# A nanobody interface on ribosomal protein bL9

A tyrosine on a short helix is the landmark of this site on large ribosomal subunit protein bL9 from the Parcubacteria group. Around it lie two phenylalanines, a lysine and a stretch of accessible backbone. The binder is a 122-residue nanobody, numbered sequentially along its chain. Every structure and outcome here reflects how a computer model sees the interface, and none comes from a laboratory measurement.

Target sequence: MKVILLKQVDNLGEQWDIKSVADGYARNFLIPKGFAVLATVDAVADANKRKEDLSKLAEQDLSKVQELAGALADYEVIIPAKANENGTLYAGITPKIISEALAVQGFKVPSRQIKLEKALDAVGEYTVLLSFDHGLEANIKVIVEELPQEIKE

Starting nanobody: QVQLVESGGGSVQAGGSLRLSCAASGSTLTIIIMGWYRQAPGKQRELVAAIEIDGDTNYADFVKGRFTISRDNAKNTVYLQMNSLKPEDTAVYYCKAVAMSPYSDDGELHYWGQGTQVTVSS

Predicted starting complex, target first:
Amino acid sequence: MKVILLKQVDNLGEQWDIKSVADGYARNFLIPKGFAVLATVDAVADANKRKEDLSKLAEQDLSKVQELAGALADYEVIIPAKANENGTLYAGITPKIISEALAVQGFKVPSRQIKLEKALDAVGEYTVLLSFDHGLEANIKVIVEELPQEIKE
Amino acid sequence: QVQLVESGGGSVQAGGSLRLSCAASGSTLTIIIMGWYRQAPGKQRELVAAIEIDGDTNYADFVKGRFTISRDNAKNTVYLQMNSLKPEDTAVYYCKAVAMSPYSDDGELHYWGQGTQVTVSS
Repeated sequence: MKVILLKQVDNLGEQWDIKSVADGYARNFLIPKGFAVLATVDAVADANKRKEDLSKLAEQDLSKVQELAGALADYEVIIPAKANENGTLYAGITPKIISEALAVQGFKVPSRQIKLEKALDAVGEYTVLLSFDHGLEANIKVIVEELPQEIKE
Repeated sequence: QVQLVESGGGSVQAGGSLRLSCAASGSTLTIIIMGWYRQAPGKQRELVAAIEIDGDTNYADFVKGRFTISRDNAKNTVYLQMNSLKPEDTAVYYCKAVAMSPYSDDGELHYWGQGTQVTVSS
């Protein structure tokens, strides 16, 4: 029996695939559970259109993430912070603070995508890993500088 | 053929908790139902809880909300969280799987684990 998968089914196929399966498997499992429908001519045409639309959206999303990763590769972000006389920060630089600093520069990177084992606690230069969707990565350079005093004039 | 590997059994005081796991491996079959049965000495094996591939659950009346069954379809693994354990829950707990082939009309195929001992002390 030919069916169209409505959901991914392990060891069988992906959503919108047309598969030939045993009649009992289709009638007693796939169709009653809503995992598949009978592969009629109209259903096949609709499935092929939906598969094309999903592929197009995935390509557009990948392209956006590739552009972002490329733009952020070796990008330098400067974060001014209050430090003591030894260069130790009063408040650590967290993924959230880095995310906000990147957002000021026009880069939309959620804090969960910023891989930092612990908050940065001193002035200095750090290489920080960004982990995007689709397995893409970029290293940025975070420069933590002592907050400058207000300049008179 | 499906192989079932159980873990998480052991001894606990009454009122305590245990979490059982069962992983299914080694098959191209679709595992449509996974569940837990138990057998106390001198008694027949009885259903505890079952969960279908779509998440539908079935619990024995004696569970009364104390146990929760869950399933990770990506890992073909079923879990049984057992809370508020009573001495009456002492038994060998068996994992069960019901599978179907996408390639042949063999109907439902039934597989059992080796069992894991759960002992609840008063």

In the starting complex, CDR1 rests on the target's Tyr25 and Phe29, CDR2 meets its Phe29, Lys33 and Phe35, and CDR3 runs from its Ala22 to Tyr25. Each round makes one substitution in the nanobody and compares the result with the incumbent, the best design up to that point.

## The aromatic patch and its borders

Round 1 tests I32P in CDR1, where the nanobody's Ile32 lies against the target's Phe29. Computed binding goes down sharply, and the variant has no reliable placement on the target. Proline offers less reach toward the ring and restricts the backbone, so the loss may reflect poorer packing, a distorted loop or both.

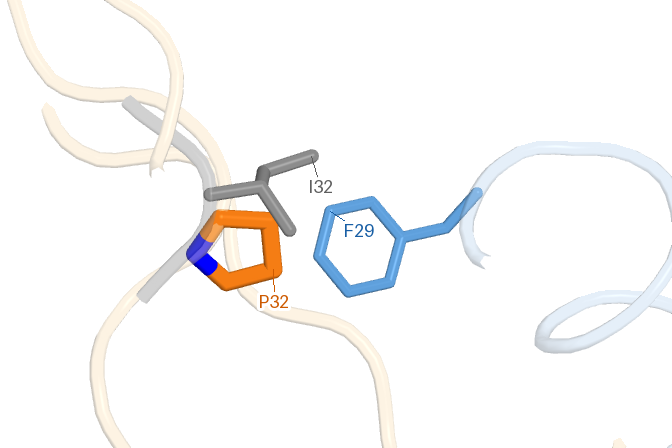
I32P beside the target's Phe29, with the old side chain in gray, the new one in orange and target residues in blue. In every panel, a dashed line is a polar contact in that particular model; a bond that most other predictions lack is treated as absent in the text.

In round 2, Y103W replaces a CDR3 tyrosine that only grazes the target's Asn11 and Ala22. The modelled interface is essentially unchanged. Tryptophan brushes the same residues just as lightly, suggesting that the larger ring finds no additional surface to cover. The starting design remains the incumbent.

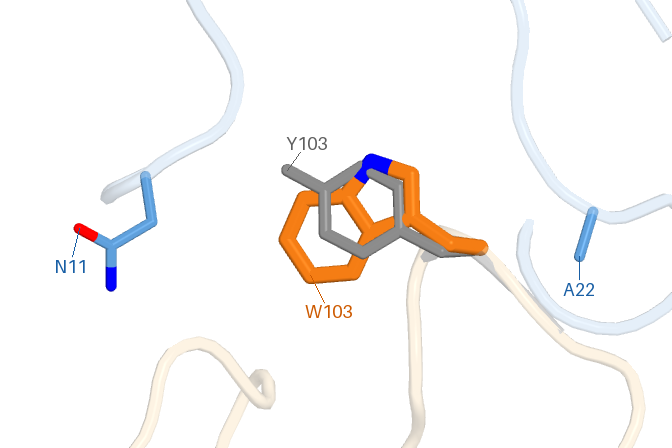
Y103W with the target's Asn11 and Ala22.

Round 3 introduces T30I. The nanobody's Thr30 hydrogen-bonds to the target's Tyr25 and sits against both that ring and Phe29. The substitution is predicted to destabilize the complex severely, and no dependable binding geometry emerges. Isoleucine might seem suited to aromatic neighbours, but it lacks the hydroxyl and needs more room, and either change could be costly.

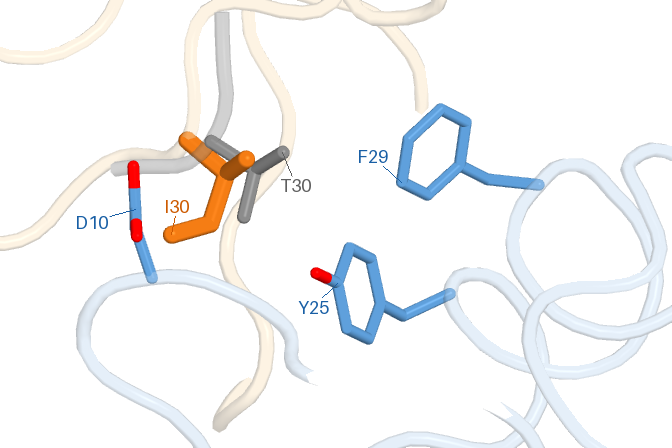
T30I with the target's Asp10, Tyr25 and Phe29.

Round 4 makes T30V, exchanging the same threonine's hydroxyl for a methyl group at the contact with the target's Tyr25 and Phe29. This variant underperforms in silico, and its position on the target is uncertain. Valine has nearly the shape of threonine, so the result points to the hydrogen bond as a real contribution. The steeper loss with isoleucine suggests an added penalty for bulk.

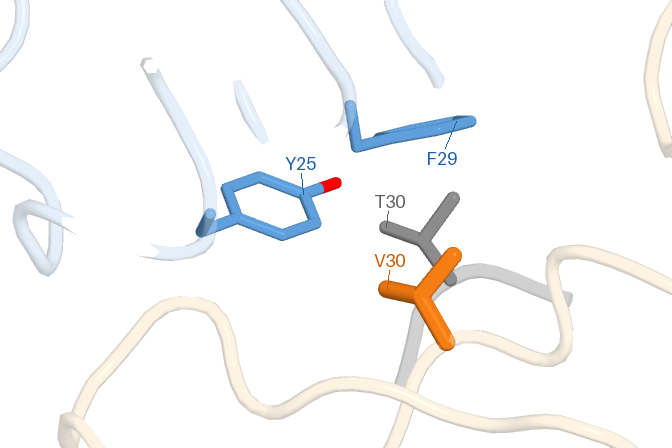
T30V with the target's Tyr25 and Phe29.

Round 5 moves to CDR2 with E52Y, at a glutamate that forms a salt bridge with the target's Lys33. The modelled interface deteriorates greatly, leaving no trustworthy arrangement of the two chains. Loss of the charge pair is a likely cause, although the bulky ring may also fit poorly. The incumbent is still the starting design.

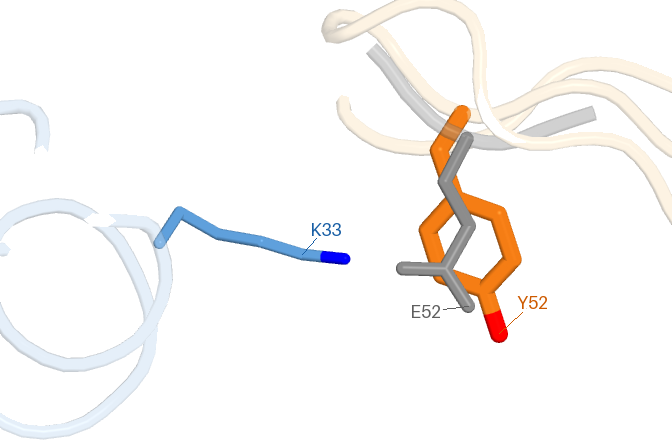
E52Y with the target's Lys33.

## CDR3 along the target's backbone

Round 6 tests P102I. The nanobody's Pro102 rests on the target's Tyr25 and shares a backbone-to-backbone hydrogen bond with its Ala22. Computed binding goes up, and the variant becomes the incumbent.

Ile102 keeps both interactions and extends its packing to the target's Asn11 and Val21, while the nanobody's Asp105 settles against Ala22 of the target. The branched hydrocarbon side chain probably fills space that the compact proline ring leaves open, without disturbing the backbone pairing. All subsequent variants carry P102I.

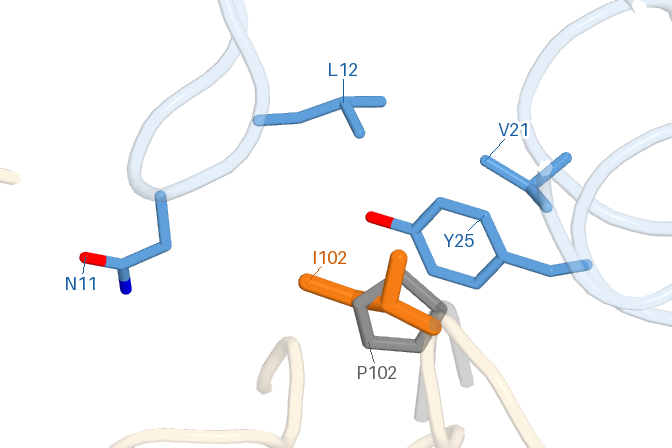
P102I with the target's Asn11, Leu12, Val21 and Tyr25.

In round 7, D105H alters another CDR3 position. In the incumbent, Asp105 touches the target's Ala22 and hydrogen-bonds to the backbone of its Asp23 and Gly24, while lying close to the like charge of Asp23. The variant underperforms by a wide margin in silico and cannot be placed with confidence. Histidine removes the potential repulsion, but its ring is probably a poor substitute for a compact carboxylate accepting hydrogen bonds from the backbone.

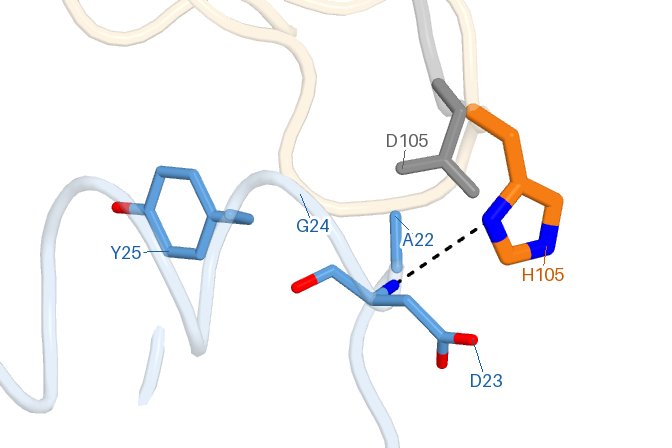
D105H with the target's Ala22, Asp23, Gly24 and Tyr25.

## CDR2 at the target's Lys33

Round 8 introduces D54Y at a nanobody aspartate that lies against the target's Lys33 and forms a salt bridge with it. The modelled interface deteriorates. Tyr54 contacts the target's Phe35 instead of the lysine, and the nanobody's Ile53 loses its own contact with Phe35. The new aromatic packing apparently fails to repay the lost charge pair and the neighbour's lost contact.

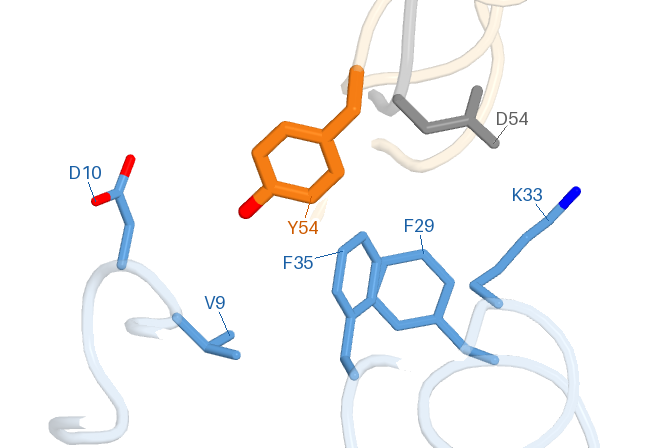
D54Y with the target's Val9, Asp10, Phe29, Lys33 and Phe35.

Round 9 tries D54N, replacing the carboxylate that pairs with the target's Lys33 by a neutral amide of similar size. Computed binding goes down. Asn54 also leaves the lysine for the target's Phe35, and farther away the nanobody's Asp105 draws back from the target's Ala22 and Asp23. Because a large and a small neutral residue both give up the lysine, negative charge is probably what matters here. The incumbent keeps Asp54.

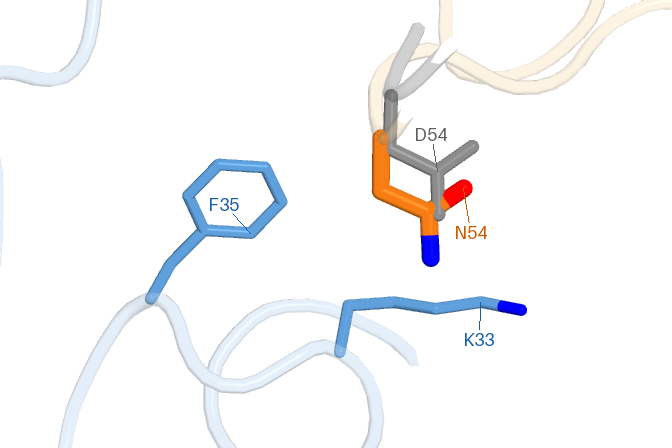
D54N with the target's Lys33 and Phe35.

## CDR1 and CDR3 around the target's helix

In round 10, M100G removes a CDR3 side chain that lies on the target's Tyr25. The predicted destabilization is large, and no well-defined complex results. Methionine's flexible, nonpolar chain is well suited to covering an aromatic ring. Glycine presumably leaves that surface bare and may also loosen the loop.

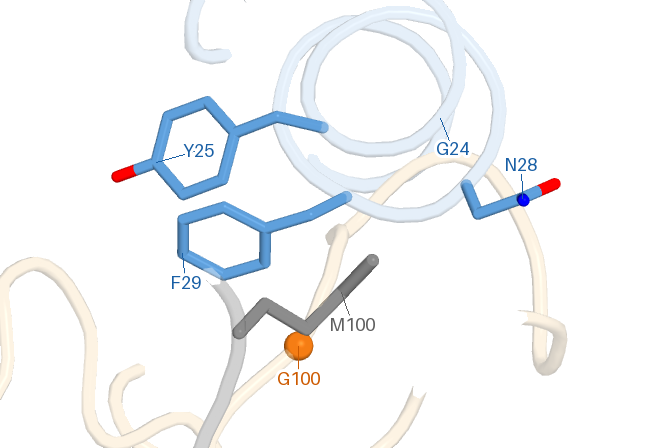
M100G, laid onto the earlier design's pose, with the target's Gly24, Tyr25, Asn28 and Phe29.

Round 11 returns to the nanobody's Ile32 and its contact with the target's Phe29, making I32E. Computed binding falls steeply, with no credible docked arrangement. A carboxylate is costly to bury against a phenyl ring, and the target's nearby Lys33 evidently offers no rescue. Together with the proline result, this suggests that the position needs a nonpolar side chain of the proper shape.

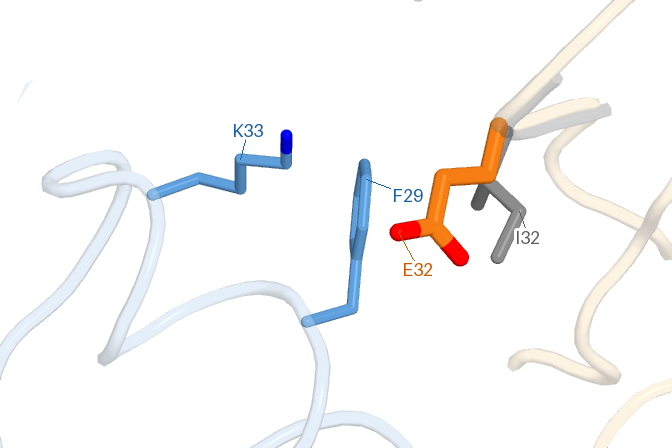
I32E with the target's Phe29 and Lys33.

Round 12 tests D105N at the nanobody aspartate that touches the target's Ala22 and bonds to the backbone of its Asp23 and Gly24. The variant underperforms the incumbent in silico. Asn105 retains the hydrogen bonds and removes the like-charge pairing, but it no longer packs against Ala22. A neutral amide generally accepts hydrogen bonds less strongly than a carboxylate, which may outweigh the relief from repulsion. Its similar shape could explain why it costs less than histidine.

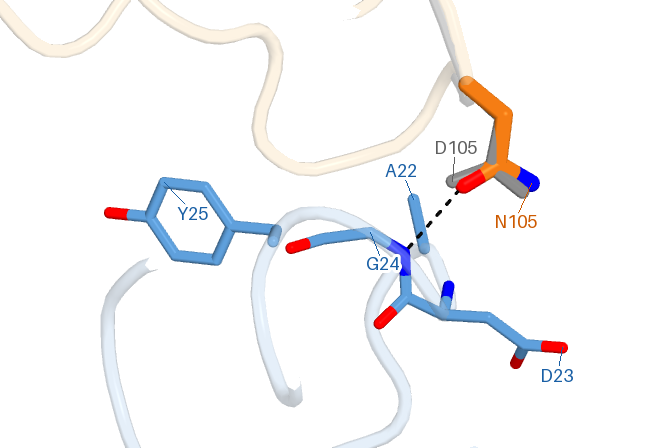
D105N with the target's Ala22, Asp23, Gly24 and Tyr25.

Round 13 makes T30F, at the nanobody threonine that hydrogen-bonds to the target's Tyr25 and nestles against Tyr25 and Phe29. The modelled interface deteriorates drastically, and the nanobody's placement is unresolved. Phenylalanine, like isoleucine, combines loss of the hydroxyl with extra volume. All three substitutions are consistent with a tight space that favors a small hydrogen-bonding residue.

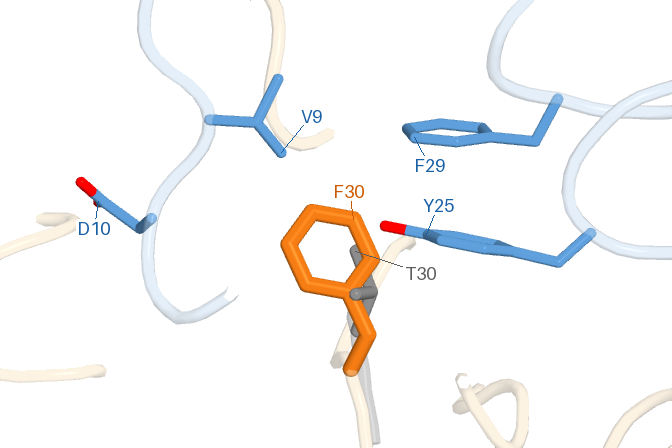
T30F with the target's Val9, Asp10, Tyr25 and Phe29.

In round 14, S104G changes a CDR3 serine that makes only glancing contact with the target's Ala22. The substitution is predicted to destabilize the complex. Gly104 touches Ala22 just as faintly, so its own contacts do not explain the result. The adjacent Asp105, however, moves away from the target's Ala22 and Asp23, losing its packing on the former and its hydrogen bond to the latter's backbone. Serine may help hold the loop in a shape that presents this neighbour. The P102I design remains the incumbent.

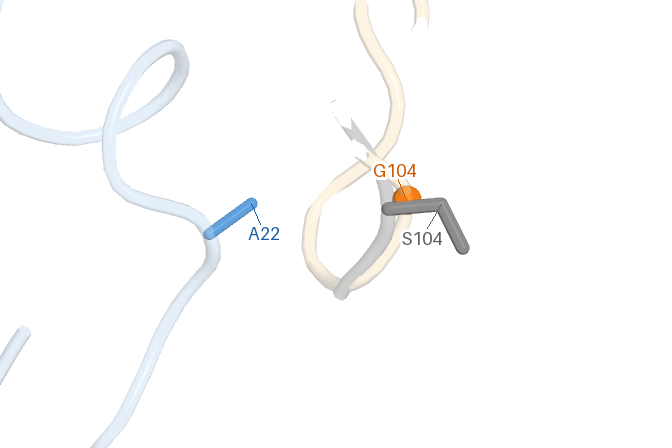
S104G with the target's Ala22.

## CDR2 at the target's Phe29 and Phe35

Round 15 introduces I53Y, where the nanobody's Ile53 rests on the target's Phe29 and Phe35. This variant outperforms the incumbent in silico and replaces it.

Tyr53 stays against both rings and adds hydrogen bonds to the target's Asp10, including its backbone. The nanobody's Asp54 gains contact with Phe35 while keeping its salt bridge, although Asp105 no longer packs on the target's Ala22. Tyrosine probably succeeds because its ring preserves the nonpolar contact while its hydroxyl reaches a polar partner beyond it.

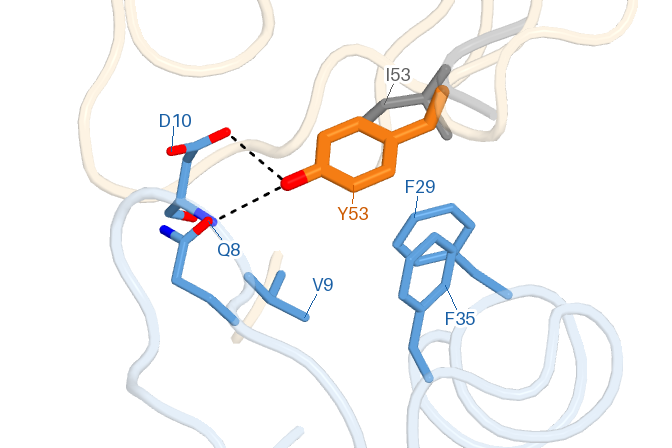
I53Y with the target's Gln8, Val9, Asp10, Phe29 and Phe35.

## The assembled interface

The best design overall carries P102I and I53Y. Its computed binding is far above that of the starting nanobody, although the predicted interface is only moderately certain.

Final nanobody: QVQLVESGGGSVQAGGSLRLSCAASGSTLTIIIMGWYRQAPGKQRELVAAIEYDGDTNYADFVKGRFTISRDNAKNTVYLQMNSLKPEDTAVYYCKAVAMSIYSDDGELHYWGQGTQVTVSS

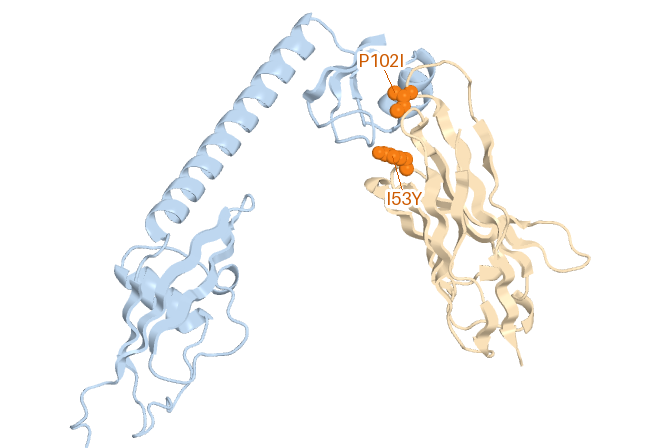
The whole final complex, with the target in pale blue, the nanobody in pale orange and the side chains that differ from the start as orange spheres.

## What the target wants from a binder

The predictions favor nonpolar cover for the target's aromatic residues, combined with well-placed polar groups. On the nanobody, Ile32 covers the target's Phe29, Met100 covers its Tyr25 and also touches Asn28 in the final model, and Ile102 spans its Asn11, Val21 and Tyr25 while pairing with the Ala22 backbone. Position 30 favors a small side chain with a hydroxyl for the target's Tyr25. Position 53 favors an aromatic ring with a polar tip, able to lie on the target's Phe29 and Phe35 and reach its Asp10.

Acidic side chains are preferred at nanobody positions 52 and 54, facing the target's Lys33, and at position 105, facing the backbone around its Gly24 despite the nearby Asp23. The predictions argue against neutralizing these acids, placing larger or purely nonpolar residues at position 30, putting proline or a negative charge at 32, and using glycine at 100 or 104. Enlarging the ring at the peripheral position 103 brings no computed benefit. The modelled gains come from side chains that keep their existing contacts and reach adjacent target surface.